# Editing a nanobody against a BLUF domain-containing protein

The target is a BLUF domain-containing protein from Sphingomonadaceae.

Target sequence: MSNEMISSISYISTARAGLTDADFQAILEEASKRNETLGLTGLLTFNGLNFMQTLEGSKKSVGECIRLIEADRRHDGLVFFDRREIKHREFPDWRMAGIMVGQDRQHGKAQLDEILSAAEIAPETRKHFESFQSFGTPAQ

Starting nanobody, numbered sequentially rather than by an antibody scheme: QVQLQESGGGLVQPGGSLRLSCAASGSISSLDSMGWYRQPPGKQREWVATIRSNGRINYADSVKGRFAISRDNAKNTVYLQMNDLKPEDTAVYYCNARRQVKQSWGQGTQVTVSS

Predicted structure:
Amino acid sequence: MSNEMISSISYISTARAGLTDADFQAILEEASKRNETLGLTGLLTFNGLNFMQTLEGSKKSVGECIRLIEADRRHDGLVFFDRREIKHREFPDWRMAGIMVGQDRQHGKAQLDEILSAAEIAPETRKHFESFQSFGTPAQ
Amino acid sequence: QVQLQESGGGLVQPGGSLRLSCAASGSISSLDSMGWYRQPPGKQREWVATIRSNGRINYADSVKGRFAISRDNAKNTVYLQMNDLKPEDTAVYYCNARRQVKQSWGQGTQVTVSS
């Protein structure tokens, strides 16, 4: 059994103006492929204005991914608000789970509830994403 | 892309039972998870239950102890056994399948719980 700790980081950012649901799907596919290669798991959410992501893995892989996230022009205004070292992954089955949430994305709440129901999810992590989904886009 | 077909819905009295089935067009053993959602009249779709490829099962609080999800890999079918049904369980029930970031949905089956 490995005694190495897993690095877990969480951030919120502002999506580029005009970023579409199709653009979000493309981001998820890219992230899933990268995470498979780097041994990362996590959850990425998008509410029409902001991204919120939790990302977990080795310290080295998380650090490399942070540099890529900071350079990504599809968002700006990053705020890293949580950083922990954890013993077991919170998203072990998800190279990148991806959920669109908010007022006009009625299925996103149900999907997020499903993902957050897992026993592996820490209360802090659950709270972050639950707060994010209530922080939605104005009605269109 | 996996095609999903729900069946087993119907009209039942409070306290009754129904078993829903979701047949998949291909092998379900390669999927990350399958599950059930429901949409009550005039309300948003809500999550009900999930079974993962590793056998782990999770339920929404509102159905714990009354509903049971299971799967049969040989038949490529997932089931939802619904016991002690209540009027608030009235909804269209949808089957969902996930593989990585991709999802498939069935067309839904109506469950009505009425005295």
């Amino acid at each position: 059994m490995s005694n190495e700790m897993i690095s877990s980081i969480s951030y919120i950012s502002t999506a580029r103006a005009g970023l579409t649901d199709a653009d979000f799907q493309a981001i998820l596919e890219e992230a899933s492929k990268r995470n498979e290669t780097l041994g990362l798991t996590g959850l990425l959410t998008f509410n029409g204005l902001n991204f919120m992501q939790t990302l977990e893995g080795s310290k080295k892989s998380v650090g490399e991914c942070i540099r890529l996230i900071e350079a990504d022009r599809r968002h700006d205004g990053l705020v890293f608000f949580d950083r922990r070292e954890i013993k077991h992954r919170e998203f072990p089955d998800w190279r990148m789970a991806g959920i669109m949430v908010g007022q006009d994305r009625q299925h996103g709440k149900a999907q997020l509830d499903e993902i957050l129901s897992a026993a592996e999810i820490a209360p802090e992590t659950r709270k972050h994403f639950e707060s994010f989904q209530s922080f939605g886009t104005p009605a269109q | 892309q996996v095609q999903l077909q729900e069946s087993g819905g119907g009209l039942v009295q409070p306290g009754g039972s129904l078993r829903l089935s979701c047949a998949a067009s291909g092998s379900i053993s390669s999927l990350d998870s399958m599950g059930w959602y429901r949409q009550p009249p005039g309300k948003q779709r809500e999550w009900v239950a999930t079974i993962r490829s590793n056998g782990r099962i999770n339920y929404a609080d509102s159905v714990k102890g009354r509903f049971a999800i299971s799967r049969d890999n040989a038949k490529n079918t997932v089931y939802l056994q619904m016991n002690d049904l209540k009027p608030e369980d009235t909804a269209v029930y949808y089957c969902n399948a996930r593989r990585q970031v991709k999802q498939s949905w069935g067309q839904g089956t109506q469950v009505t719980v009425s005295s």

Every structure and outcome here is a computed prediction, not a measurement.

## Round 1: R98N

The binder's Arg98, in CDR3, rests against the target's Trp94 and forms a salt bridge with its Glu114. How does R98N change predicted affinity?

It probably leaves it unchanged, so the starting design remains the running best. Asn98 makes no lasting contact, but the binder's Arg45 and Trp105 gain contacts with target His107, and its Arg52 leans on target Asp93. These gains may offset the loss.

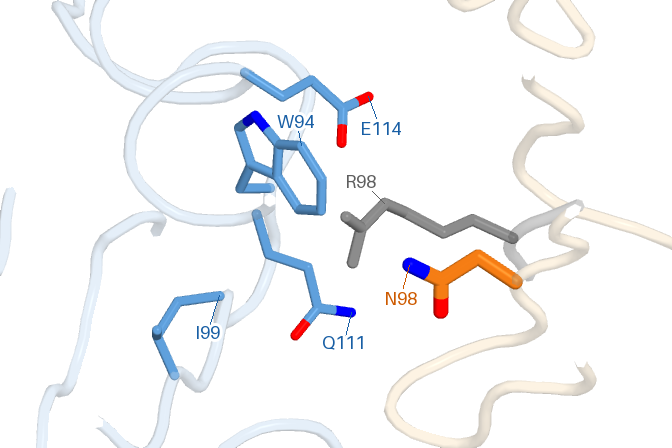
R98N, with the old side chain in gray, the new one in orange, and target Trp94, Ile99, Gln111 and Glu114 in blue. These views use one predicted model apiece and draw its polar contacts as dashes; only those that persist from model to model count as bonds in the text.

## Round 2: S53G

Ser53, in the binder's CDR2, has no consistent contact with the target. Does S53G strengthen the binder's modelled hold?

Yes, predicted binding improves, and the edit is kept. Gly53 makes no steady contact either, so contacts do not explain the gain. Glycine may let the loop bend more comfortably.

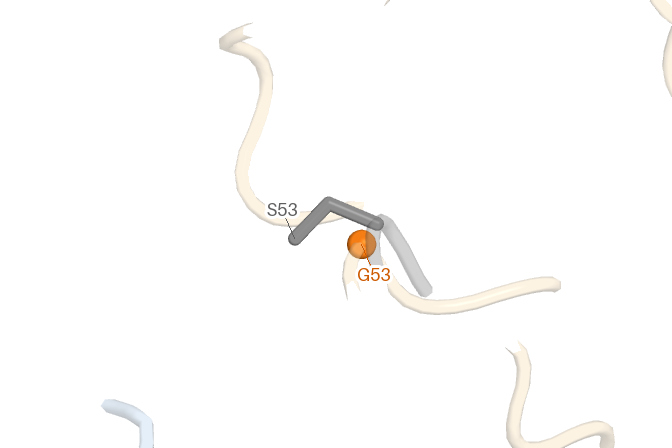
S53G, with no target residue near enough to draw.

## Round 3: V101A

The binder's Val101, in CDR3, lies against Leu28 and Glu29 on a target helix. Does V101A strengthen or weaken the predicted complex?

It does neither and is dropped. Ala101 touches both residues, and its backbone hydrogen-bonds to target Gln25. CDR2 gains contacts with target Asp93, while the binder's Gln100 lets go of target Asp93 and Arg95. A smaller side chain seems sufficient here.

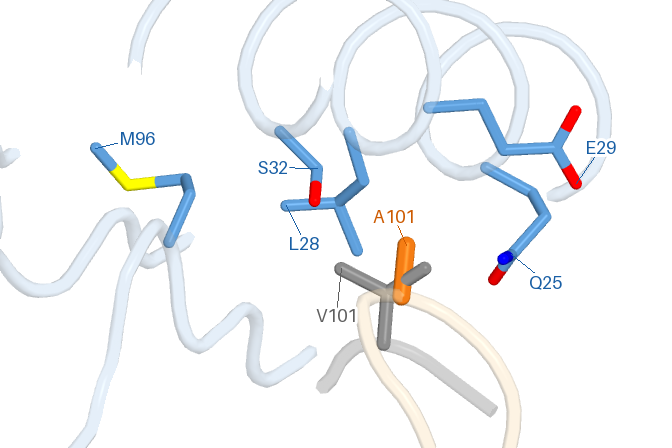
V101A beside target Gln25, Leu28, Glu29, Ser32 and Met96.

## Round 4: N58K

Asn58, in the binder's CDR2, only grazes target Ser117 and Ala118. What does N58K do to computed affinity?

Probably little, and the running best stands. Lys58 forms a salt bridge with target Glu114 and hydrogen-bonds to its backbone. Among other shifts, the binder's Tyr37 loses its bond to that glutamate, so lysine may simply trade one interaction for another.

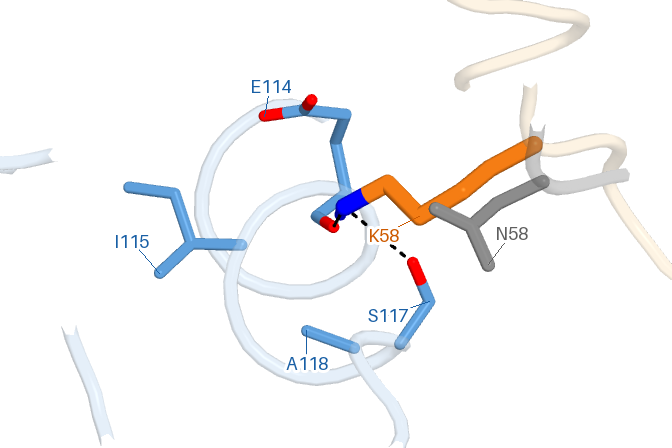
N58K beside target Glu114, Ile115, Ser117 and Ala118.

## Round 5: R56L

The binder's Arg56, in CDR2, forms a salt bridge with target Glu120. Does R56L tighten the predicted grip?

No, modelled binding stays roughly where it was, and Arg56 remains. Leu56 only brushes the glutamate. The bridge may be dispensable because the binder's Arg52 also pairs with target Glu120.

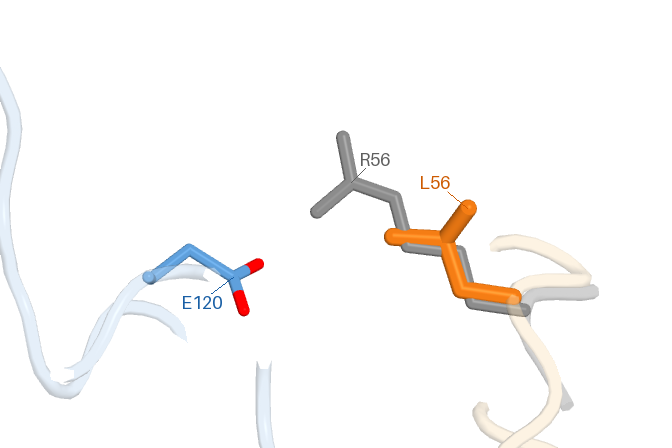
R56L beside target Glu120.

## Round 6: R98A

The binder's Arg98 still touches target Trp94 and pairs with target Glu114. Does R98A strengthen or weaken the modelled complex?

It weakens it in the prediction and is discarded. Ala98 holds neither partner. The binder's Arg52 switches from target Glu120 to Glu114, its Tyr37 loses the bond to Glu114, and its Trp47 leaves target Ala110. Unlike asparagine, alanine may be too small or nonpolar to keep this neighborhood organized.

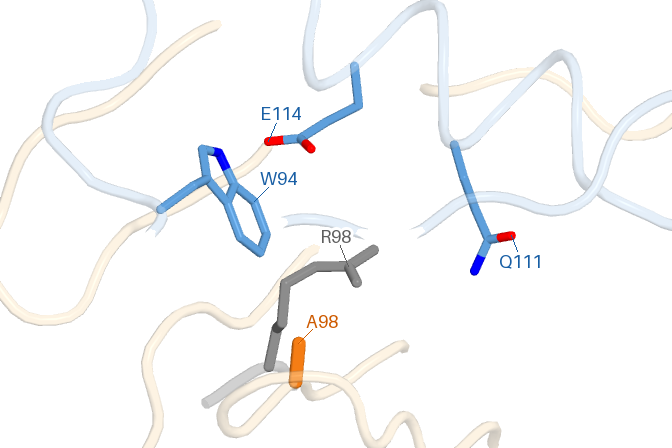
R98A beside target Trp94, Gln111 and Glu114.

## Round 7: Q103N

Gln103, in the binder's CDR3, hydrogen-bonds to target Gln111. How does Q103N change expected affinity?

It probably makes no difference, and Gln103 stays. The shorter amide reaches the same partner, which may explain the tie, although the binder's Tyr37 and Gln100 lose hydrogen bonds.

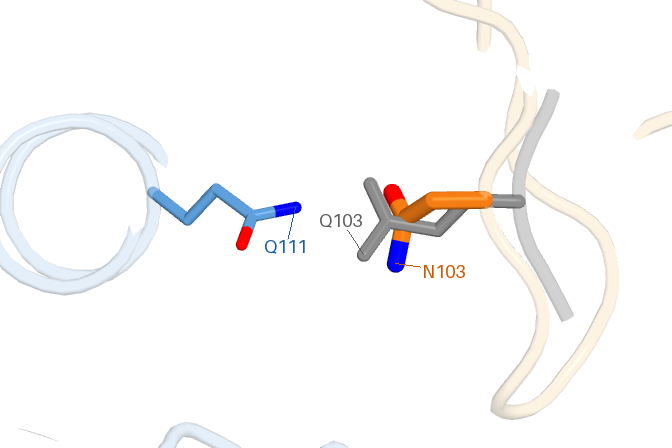
Q103N beside target Gln111.

## Round 8: V101L

The binder's Val101 sits against target Leu28 and Glu29. Does V101L strengthen the predicted hold?

No, modelled binding gets weaker, so valine stays. Leu101 keeps those contacts and also reaches target Ser32. Touching more need not mean fitting better: the longer side chain may crowd the helix.

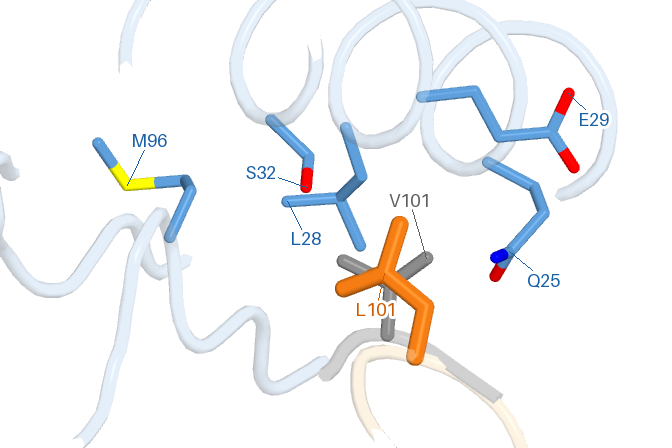
V101L beside target Gln25, Leu28, Glu29, Ser32 and Met96.

## Round 9: K102N

Lys102, in the binder's CDR3, makes only glancing contact with target Glu29. Does K102N strengthen or weaken the computed complex?

It does neither and is set aside. Asn102 has no steady partner, and the lysine probably contributes too little to be missed.

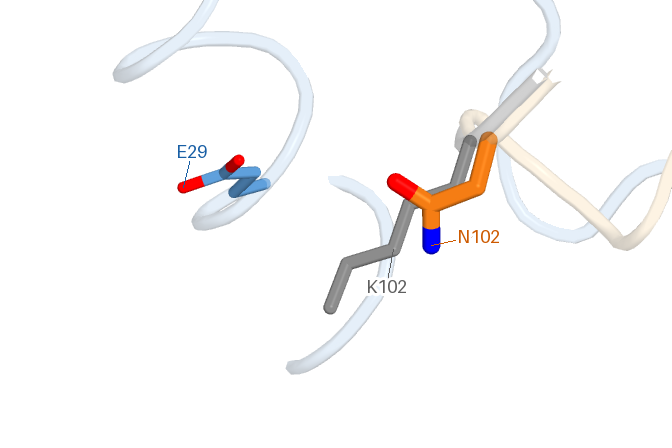
K102N beside target Glu29.

## Round 10: R98L

The binder's Arg98 spans the target's aromatic Trp94 and acidic Glu114. How does R98L change predicted affinity?

It probably lowers it sharply, and the edit is rejected. The binder can no longer be placed reliably on the target, so there are no contacts to interpret. A branched, oily side chain may be a poor neighbor for the charged glutamate.

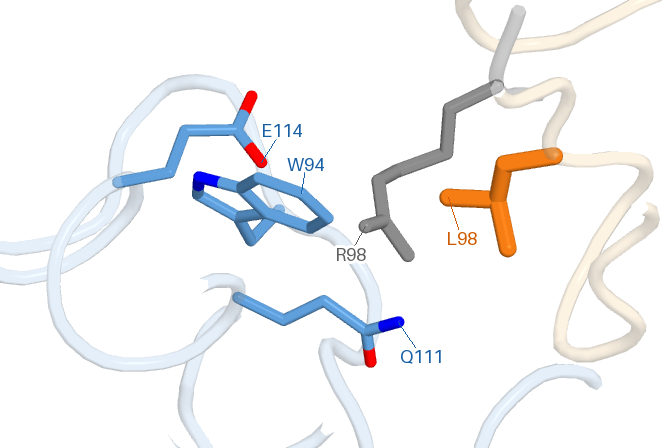
R98L with target Trp94, Gln111 and Glu114.

## Round 11: Q100D

Gln100, in the binder's CDR3, hydrogen-bonds to the backbone of target Asp93 and Arg95 and rests against that arginine. Does Q100D strengthen the modelled grip?

Yes, predicted binding is stronger, and Q100D joins S53G in the running best. Asp100 hydrogen-bonds to target Ser32 and forms a salt bridge with target Arg95. The binder's Arg52 and Arg56 gain contacts with target Asp93, though Arg52 releases target Glu120. The aspartate's new polar pairings plausibly outweigh what is lost.

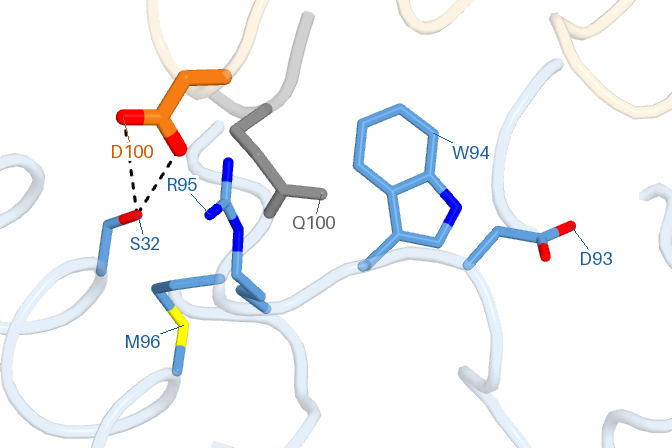
Q100D beside target Ser32, Asp93, Trp94, Arg95 and Met96.

## Round 12: R98T

In the new running best, the binder's Arg98 retains target Trp94 and Glu114 as partners. Does R98T strengthen or weaken the predicted complex?

It greatly weakens the modelled complex, so Arg98 stays. Thr98 has no stable contact, and hydrogen bonds disappear between binder Tyr37 and target Glu114 and between binder Asp100 and target Ser32. Polarity alone seems insufficient, and threonine's branching near the backbone may shift CDR3.

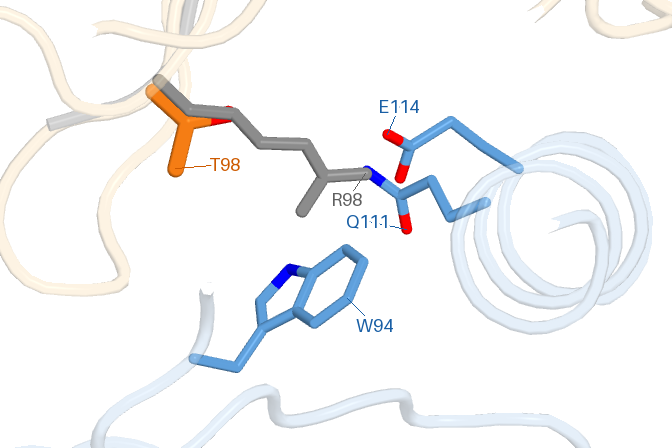
R98T beside target Trp94, Gln111 and Glu114.

## Round 13: N58I

The binder's Asn58 now just skims target Ser117. How does N58I change computed affinity?

It probably leaves it as it is, and the edit is not kept. Ile58 touches the serine just as lightly, suggesting that it finds little surface to bury itself against.

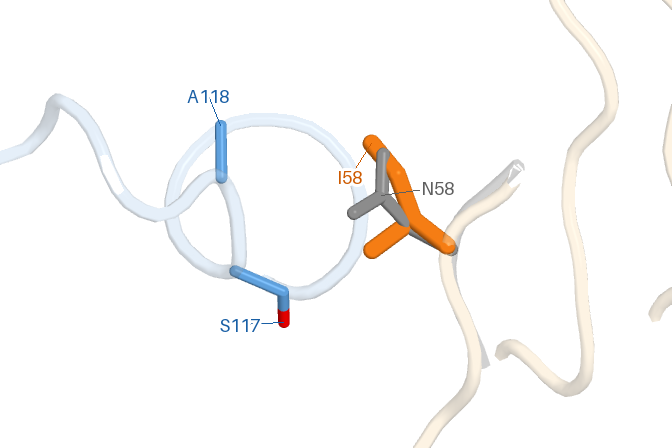
N58I beside target Ser117 and Ala118.

## Round 14: D32N and K102R

The binder's Asp32, in CDR1, has no steady target contact, while its Lys102 grazes target Gln25 and Glu29. Do D32N and K102R together strengthen the predicted hold?

Yes, modelled binding improves, and both are carried forward. Arg102 forms a salt bridge with target Glu29, and Asn32 lightly touches target Asp93. The bridge may help, as may removing a negative charge near that aspartate, but neither edit is tested alone.

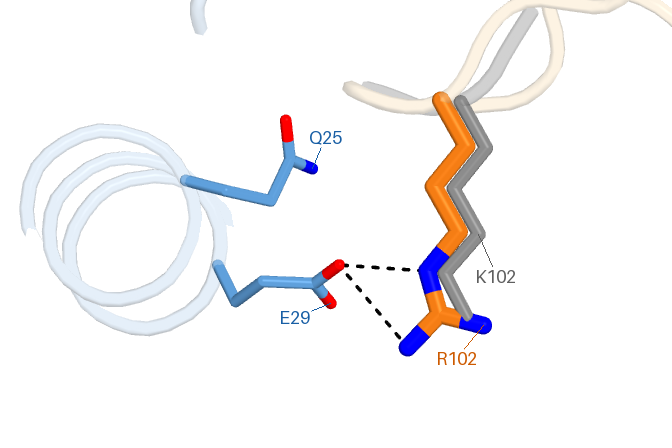
K102R beside target Gln25 and Glu29.

## Round 15: V101F

The binder's Val101 now nestles against target Leu28, Glu29 and Met96, with its backbone hydrogen-bonded to target Gln25. Does V101F strengthen or weaken the computed complex?

It is predicted to weaken it and is dropped. Phe101 reaches target Ser32 but loses Met96 and Gln25, and the binder's Asn54 loses its bond to target Asp93. Gains elsewhere apparently fail to compensate. As with leucine, extra bulk seems to fit poorly.

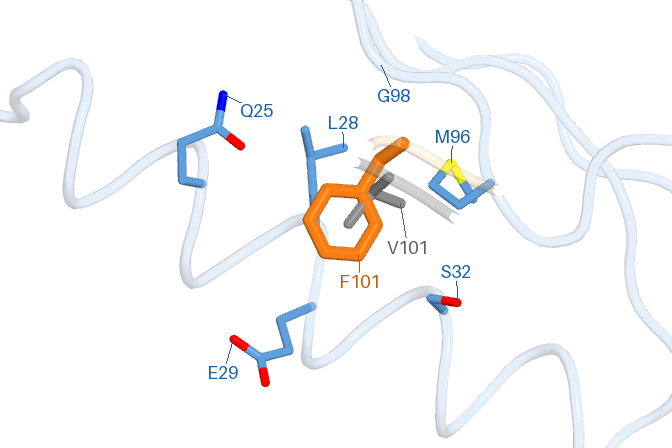
V101F beside target Gln25, Leu28, Glu29, Ser32, Met96 and Gly98.

## Round 16: N54S

Asn54, in the binder's CDR2, hydrogen-bonds to target Asp93. What does N54S do to expected affinity?

Probably little, and the running best is unchanged. Ser54 scarcely reaches the aspartate, which suggests that the original bond adds little.

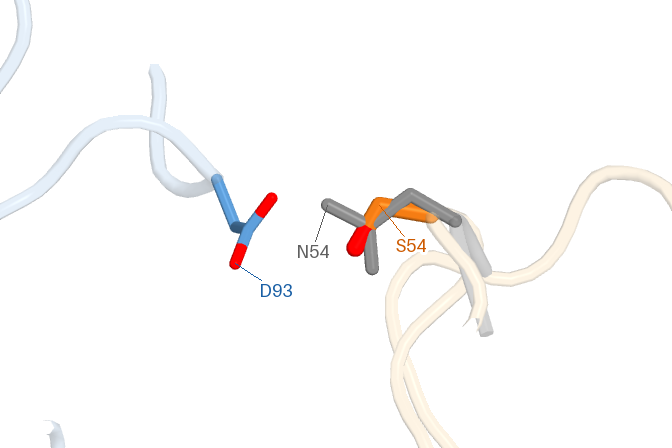
N54S beside target Asp93.

## Round 17: R98P

The binder's Arg98 continues to lie against target Trp94 and pair with target Glu114. Does R98P strengthen the modelled hold?

No, predicted binding gets far weaker, and the edit is rejected. No trustworthy arrangement of the complex emerges. Proline removes the charge and a backbone hydrogen-bond donor, and its ring may distort the base of CDR3.

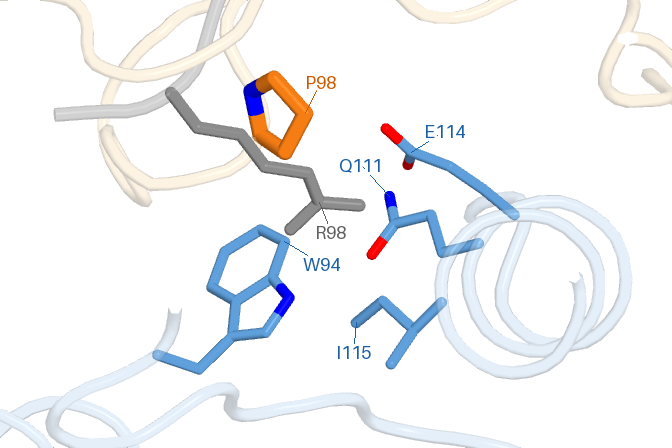
R98P laid onto the earlier design's pose, with target Trp94, Gln111, Glu114 and Ile115.

## What this target wants from a binder

The best design carries D32N, S53G, Q100D and K102R. It is predicted to bind far better than the start, with a confidently modelled interface.

Final sequence: QVQLQESGGGLVQPGGSLRLSCAASGSISSLNSMGWYRQPPGKQREWVATIRGNGRINYADSVKGRFAISRDNAKNTVYLQMNDLKPEDTAVYYCNARRDVRQSWGQGTQVTVSS

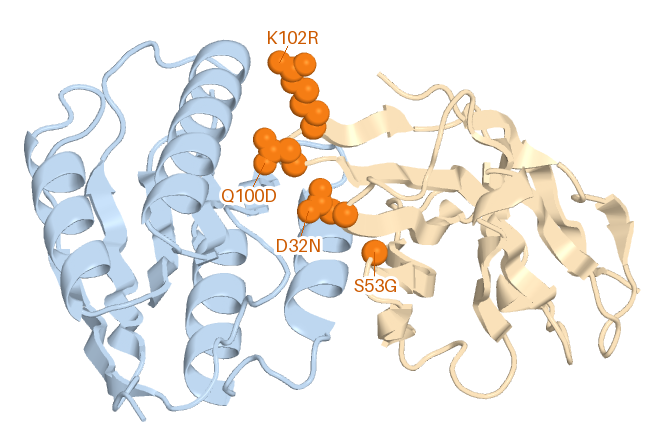
The final complex, with the target in pale blue, the binder in pale orange, and side chains that differ from the start as orange spheres.

The predictions favor a binder that surrounds target Glu114 with aromatic Tyr37 and Trp47, polar Thr50 and positively charged Arg98. Of these, only Arg98 is tested, and it is the most sensitive position tried. Asparagine is tolerated there in the starting design, but alanine lowers predicted binding, and leucine, threonine and proline lower it greatly.

Further along the binder's CDR3, the predictions favor aspartate at 100, bonded to target Ser32. In the final model it lies near the like-charged target Glu29, and its bridge to target Arg95 no longer appears. Position 101 needs a small side chain such as valine or alanine, so leucine and phenylalanine are best avoided. Arg102, paired with target Glu29, is favored together with binder Asn32, and either amide at 103 reaches target Gln111.

In CDR2, the predictions favor glycine at 53, next to the Arg52 that bridges target Asp93 and Glu120. Binder positions 54, 56 and 58 tolerate the edits tried, so gaining or losing a polar contact there says little by itself about predicted affinity.